Biochemist: A phenylalanine sits beside a leucine on one helix of our target, a protein adenylyltransferase. Here are the starting sequences.

Target: MIQKTNLNEVESIMKKLKESMAILRDKYNVKNLEIFGSYVRGEQKMRSDLDILVEFTETIDLFKYIELENYMGEILGVKVDLVMKDTLKPRIKDRILNEAIPV

Minibinder, 86 residues: SRERELKEKYLEVLRRMAAEREEWLAADNEDAVVDKYTEMMVKVFEDFGIEVDDYLRKKARRWWAYMYVRGKDDEVIQRLIRRLEQ

The two are predicted to dock like this:
Amino acid sequence: MIQKTNLNEVESIMKKLKESMAILRDKYNVKNLEIFGSYVRGEQKMRSDLDILVEFTETIDLFKYIELENYMGEILGVKVDLVMKDTLKPRIKDRILNEAIPV
Amino acid sequence: SRERELKEKYLEVLRRMAAEREEWLAADNEDAVVDKYTEMMVKVFEDFGIEVDDYLRKKARRWWAYMYVRGKDDEVIQRLIRRLEQ
């Protein structure tokens, strides 16, 4: 059976993120967001975190970074694992970047 | 005010990080330096009334490890000090 629910969930997530981009840019210095990981591959489980890659126009402090992660979790209704794109280890970087979907 | 009190507590920790980091760097031990940053950041969270569970501790440690490995730790600390002093 094709997992139509996975497509609808990702589409809903993308819509909510696009609607929030002005706030994310203004309050949190977000430059770009991409979704990757189990949600993009359709492999998420009930308790899977949503993996999001972030680039900042200027690095924010740790308090703001955690605040941003929590805020995204609130607006999306799922636990978010926010990953700075520059922190990707070389061995896995190509795989993640190949599957990532830009917001 | 509470906001100003919290800013001053954060500033105190940042200034200690800045003052002590030269000593930590002399040991040339990444884990020891990152652990120092993490320990001091946990105290900031506690001062802010934030309970520090394993998830938050690991997130903070990963963030400081990245800053240290990239050589951005001093730059970030100094920028935060300047911002908070305004």

How does the binder meet that phenylalanine?

Structural biologist: Every structure and outcome here is a computed prediction, untested by experiment. Binder Y10, M41, V44, F45 and F48 gather around that residue, target F63, which forms a hydrophobic patch with L62, Y65 and I66. The binder also reaches the target's acidic E58, D61, E69, D81 and D86. Each step is compared with the baseline, the best design so far.

Biochemist: How would you describe the impact of K59I+W63F on binding?

Structural biologist: Positive, the predictions say, so the pair enters the baseline. On binder helix 3, I59 trades lysine's salt bridges with target E69 and D81 for packing against Y65, I66 and E69. Binder F63 keeps tryptophan's partners and adds target I60. Extra nonpolar contact may help, but neither substitution can take the credit alone.

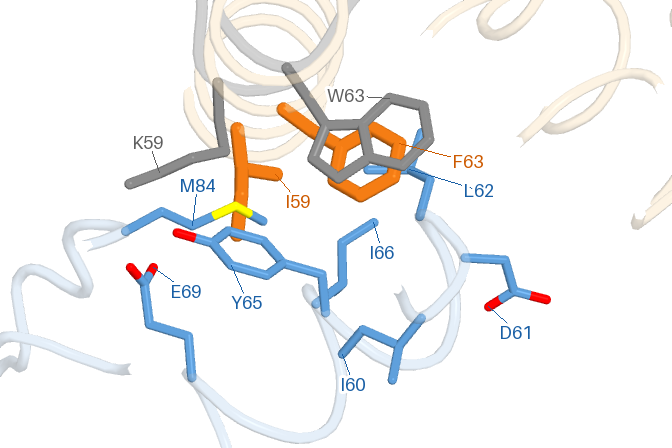
K59I+W63F near target I60, L62, Y65, I66 and E69, with old side chains gray, new ones orange and target residues blue. In every panel, a dashed line is a polar contact in that particular model; a bond that most other predictions lack is treated as absent in the text.

Biochemist: Briefly: R62M+R79K and binding?

Structural biologist: Predicted to impair it greatly, so the baseline stands. Binder M62 rests on target Y65 but cannot replace arginine's salt bridges to E69 and D81. On helix 4, binder K79 loses arginine's hydrogen bond to the target T59 backbone. Either loss could matter.

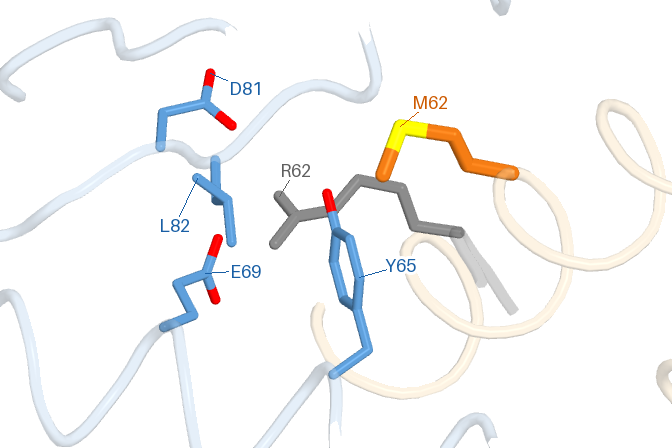
R62M beside target Y65, E69, D81 and L82.

Biochemist: How's binding affected by A60M?

Structural biologist: Negatively, as modelled, so alanine stays. Binder A60 touches target L62, and methionine reaches I66 too, but binder F48 and M67 lose target F63 and T59, respectively. The extra bulk may disturb the surrounding fit.

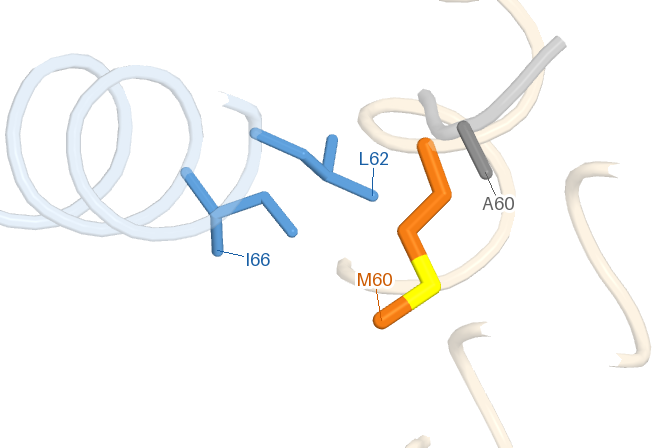
A60M beside target L62 and I66.

Biochemist: Before I put Y10W on the order sheet, does it hurt binding?

Structural biologist: Yes, predicted binding suffers badly, and tyrosine stays. From helix 1, binder Y10 leans on target F63. With tryptophan, the binder cannot be placed reliably. The larger ring may not fit, but there are no trustworthy new contacts to show that.

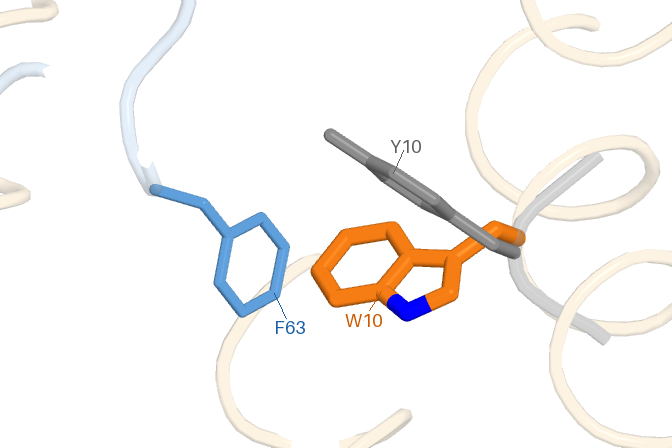
Y10W near target F63, with the variant laid onto the earlier design's pose.

Biochemist: Is the F48V+M67R variant going to bind worse?

Structural biologist: Yes, far worse by prediction, so it is dropped. Binder F48 touches target F63, and binder M67 touches target T59 and M84. The variant has no dependable docked arrangement. Shrinking one hydrophobic side chain or putting a charge in place of the other could be responsible.

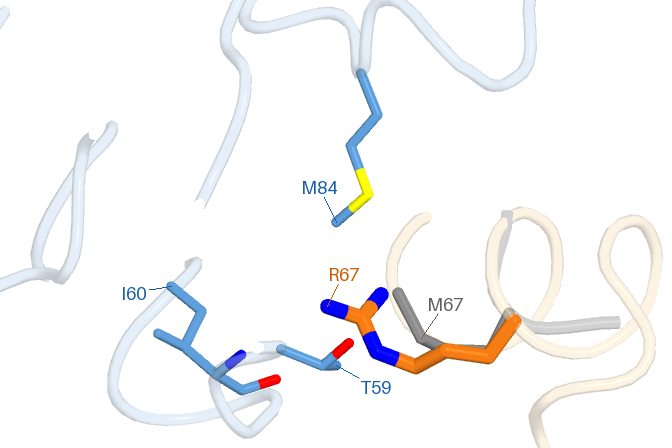
M67R near target T59, I60 and M84, with the variant laid onto the earlier design's pose.

Biochemist: What impact does V76R have on binding?

Structural biologist: A large positive one is predicted, and it joins the baseline. On helix 4, binder V76 lies against target T59, whereas arginine only grazes it, which hardly explains the gain. Elsewhere, binder L6 gains target F63, while binder Y10 gains target D61 and a hydrogen bond to the L62 backbone. Binder V44 and F48 leave target F63, and the binder's own F63 leaves target I60. The benefit may come from the interface settling differently.

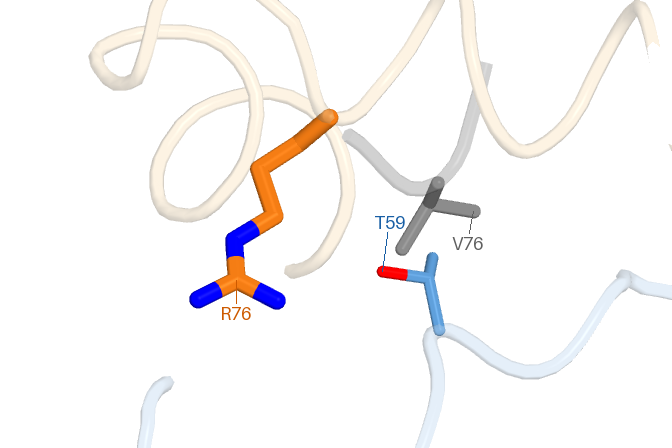
V76R near target T59, with the old binder laid onto the new pose.

Biochemist: In brief, Y66H+V69N and binding?

Structural biologist: Expected to impair it, so neither is kept. Binder Y66 covers target T59, I60 and M84 and hydrogen-bonds to the I60 backbone. Histidine retains M84 but bonds to target D86 instead, while binder N69 replaces valine's packing on D86 with a bond to its backbone. These new bonds apparently don't repay leaving the loop around I60.

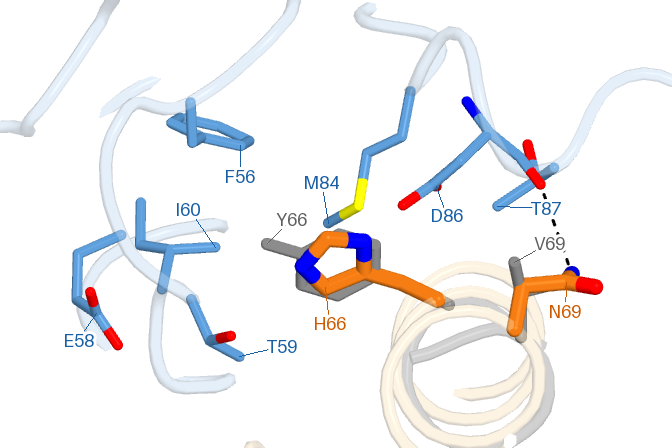
Y66H+V69N among target T59, I60, M84 and D86.

Biochemist: How's binding affected by F63W?

Structural biologist: It isn't, really, in the predictions, so phenylalanine stays. Both rings touch target D61 and L62. Tryptophan adds target Y65 and a hydrogen bond to the I60 backbone, just as binder Y66 loses its own bond there. Those changes may cancel.

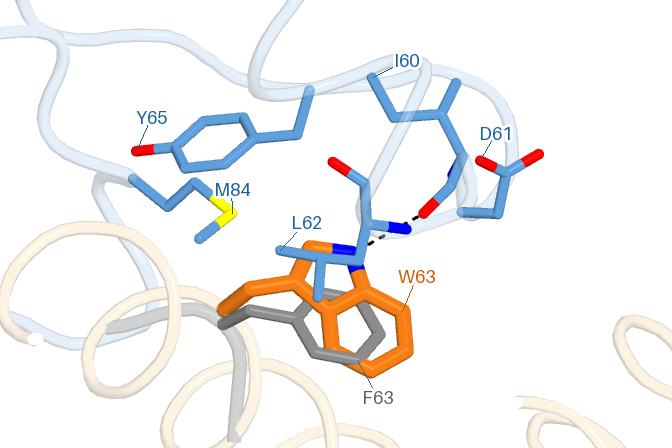
F63W beside target I60, D61, L62 and Y65.

Biochemist: Before I order Y66R, does it hurt binding?

Structural biologist: Yes, computed binding suffers greatly, and the baseline holds. Arginine keeps target M84, touches T87 and forms a salt bridge with D86, but abandons T59 and I60. As with histidine, this suggests that tyrosine's fit against that loop is worth more than a polar link to D86.

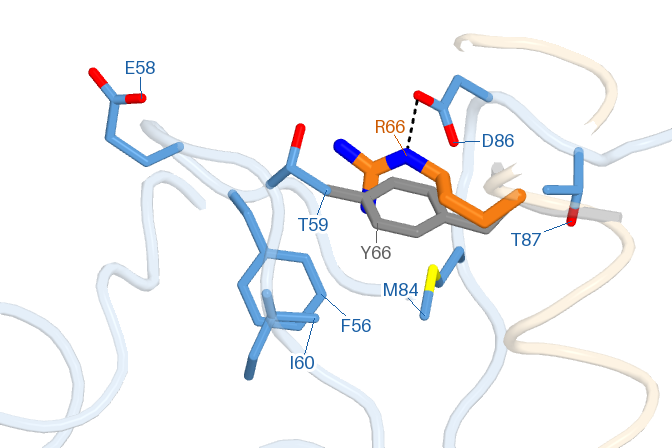
Y66R among target T59, I60, M84, D86 and T87.

Biochemist: Will R62S+L84F bind the target worse?

Structural biologist: Yes, worse as modelled, so both are set aside. Binder R62 pairs with target D81, bonds to the L82 backbone and touches V83; the short serine reaches only target Y65. Binder F84 keeps leucine's contact with target D61 and adds target F63, while binder Y66 loses target I60. Losing arginine is again a plausible cause, though it isn't isolated.

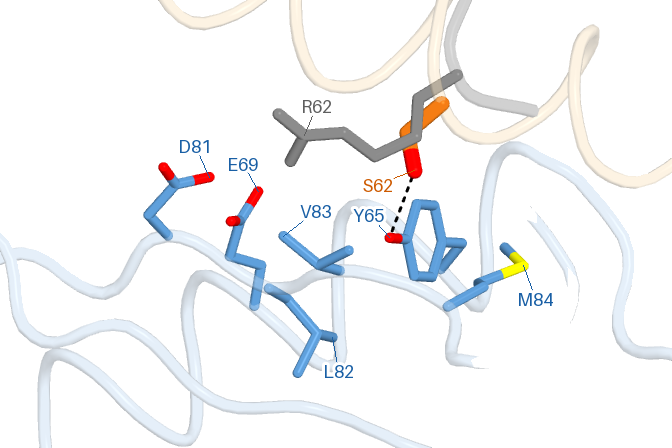
R62S near target Y65, D81, L82 and V83.

Biochemist: How would you describe the impact of D31W+L80R?

Structural biologist: Strongly negative for predicted binding, so neither carries forward. Binder D31 has a salt bridge with target K89, which tryptophan merely brushes. Binder R80 keeps leucine's contact with target D61, adding a salt bridge there and a bond to the T59 backbone, yet binder Y66 comes off target I60. The losses seem to outweigh the new charge pair.

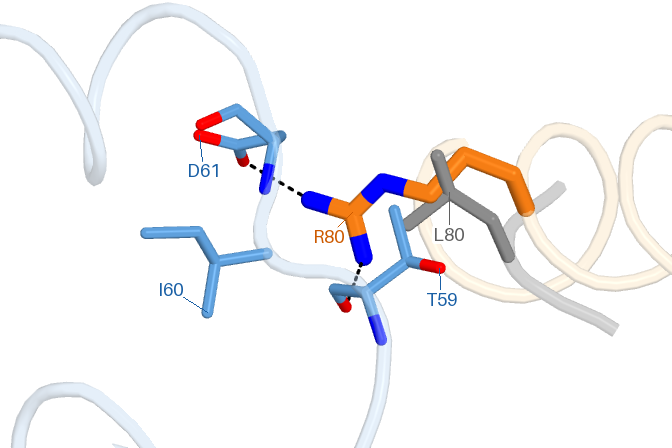
L80R beside target T59, I60 and D61.

Biochemist: Briefly: F45L+R70E and binding?

Structural biologist: No real effect is predicted, and the baseline is unchanged. On helix 2, the smaller binder L45 keeps target F63 but loses L62. Binder E70 turns a salt bridge with target D86 into a meeting of like charges, though it hydrogen-bonds to T59. New packing, including binder M41 on target F63, may compensate.

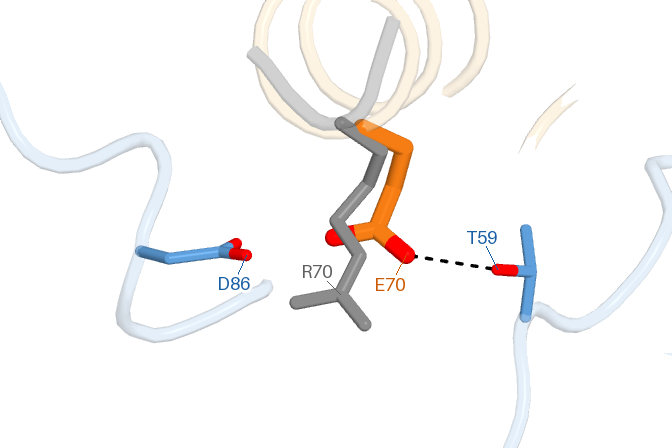
R70E near target T59 and D86.

Biochemist: How's binding affected by F45L+I59K?

Structural biologist: Hardly at all, as computed, so the pair isn't adopted. Binder L45 again loses target L62. Binder K59 keeps target Y65, gives up I66 and restores the salt bridges to E69 and D81. Sitting between hydrophobic and acidic surfaces, this position seems able to use either.

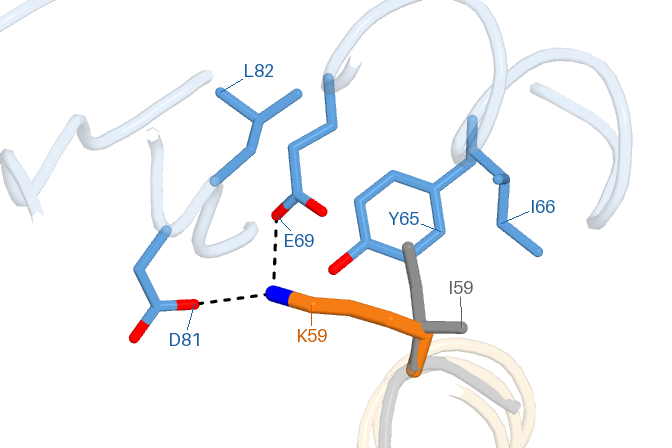
I59K among target Y65, I66, E69 and D81.

Biochemist: Before V69R goes on the order sheet, does it hurt binding?

Structural biologist: No, it's predicted to be essentially neutral, and valine stays. Arginine exchanges packing on target D86 for contact with T87 and hydrogen bonds to the D86 and L88 backbones. The cost of ordering and desolvating a long, charged side chain may offset those bonds.

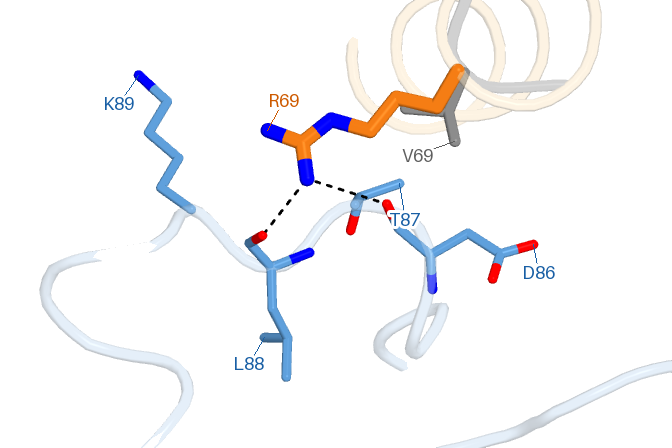
V69R beside target D86, T87 and L88.

Biochemist: Is the F63Y variant going to bind worse?

Structural biologist: No, about equally by prediction, so the baseline stands. Tyrosine retains target D61 and L62, adds I60 and Y65, and bonds to the I60 and L62 backbones, while binder F45 loses target L62. On this baseline, all three aromatic rings fare similarly.

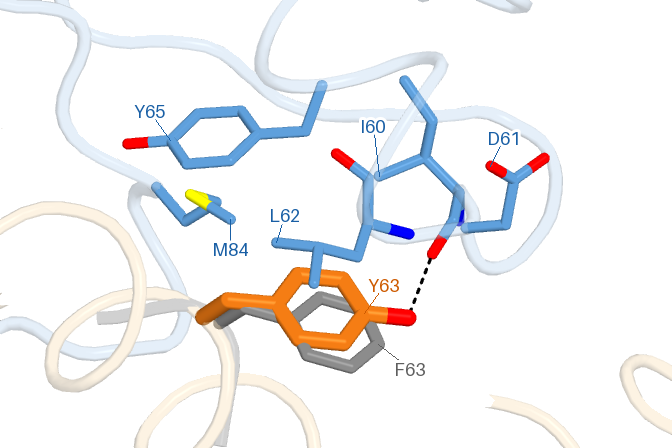
F63Y beside target I60, D61, L62 and Y65.

Biochemist: What's the impact of R70S on binding?

Structural biologist: Negligible, the predictions suggest, and arginine stays. Serine loses the salt bridge to target D86 and finds no lasting partner, while binder R79 pairs with target E58. As the glutamate variant also suggests, the D86 bridge looks dispensable.

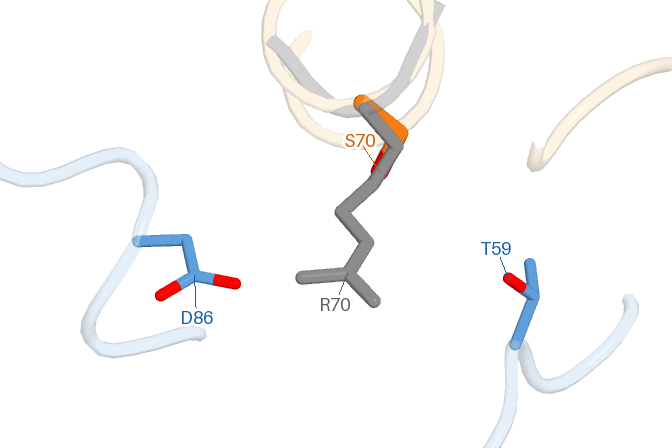
R70S near target T59 and D86.

Biochemist: In short, I59K+V69G and binding?

Structural biologist: No appreciable effect is expected, so neither is retained. Binder K59 again swaps target I66 for salt bridges to E69 and D81. Glycine loses valine's contact with target D86, but binder Y66 now touches that residue, perhaps making up for it.

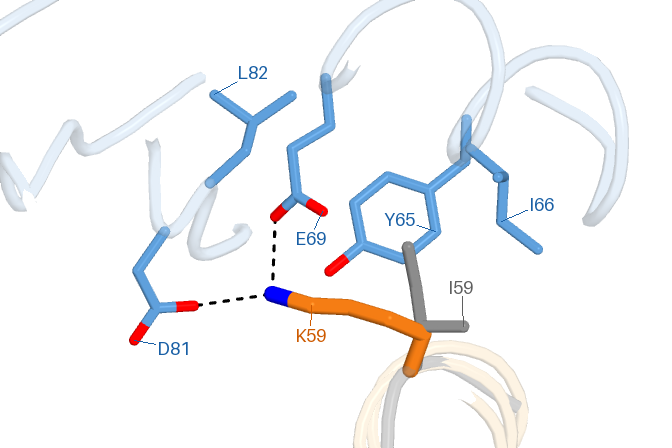
I59K near target Y65, I66, E69 and D81.

Biochemist: How's binding affected by L80E?

Structural biologist: Negatively, by prediction, so leucine stays. Binder L80 rests against target D61; glutamate also reaches T59 but puts a negative charge beside that aspartate. Binder Y66 loses target T59 and I60. Repulsion may contribute, but the variant with arginine here also fares poorly and loses I60, so disturbed packing may be the shared cause.

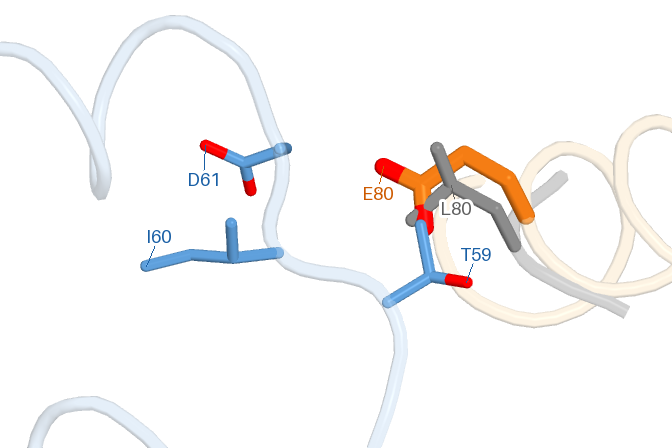
L80E beside target T59, I60 and D61.

Biochemist: Which design comes out best overall?

Structural biologist: K59I+W63F+V76R, predicted to bind far better than the start, with a confidently modelled interface.

Its sequence: SRERELKEKYLEVLRRMAAEREEWLAADNEDAVVDKYTEMMVKVFEDFGIEVDDYLRKIARRFWAYMYVRGKDDERIQRLIRRLEQ

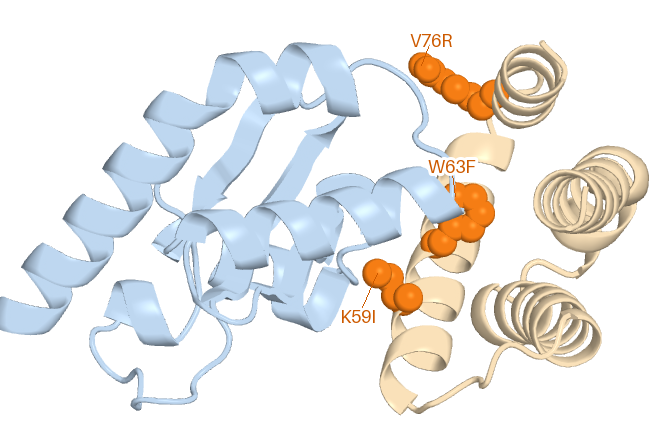
The whole final complex, with the target pale blue, the binder pale orange and the side chains changed by K59I+W63F+V76R as orange spheres.

Biochemist: So what does this target want from a binder?

Structural biologist: The predictions favor hydrophobic cover for target L62 and F63, supplied by binder L6, Y10, M41 and F45, with an aromatic ring at binder position 63. They favor tyrosines at binder positions 10 and 66, each combining packing with a hydrogen bond to the target backbone. Wherever the modelled contacts show the bond to target I60 disappearing, the design fares worse, except when binder W63 supplies a replacement.

They also favor arginine at binder position 76, apparently for indirect reasons, and leucine at 80, against target D61. Binder R62 facing target D81 and binder D31 facing target K89 look worth keeping, though that evidence comes from paired substitutions. Binder position 59 accepts isoleucine or lysine, 45 accepts leucine in the pairs tried, and 69 and 70 are permissive.

The predictions argue against extra bulk at binder positions 10 and 60, a charge at 80, the F48V+M67R combination, and new salt bridges that come at the expense of binder Y66's hold on the target loop.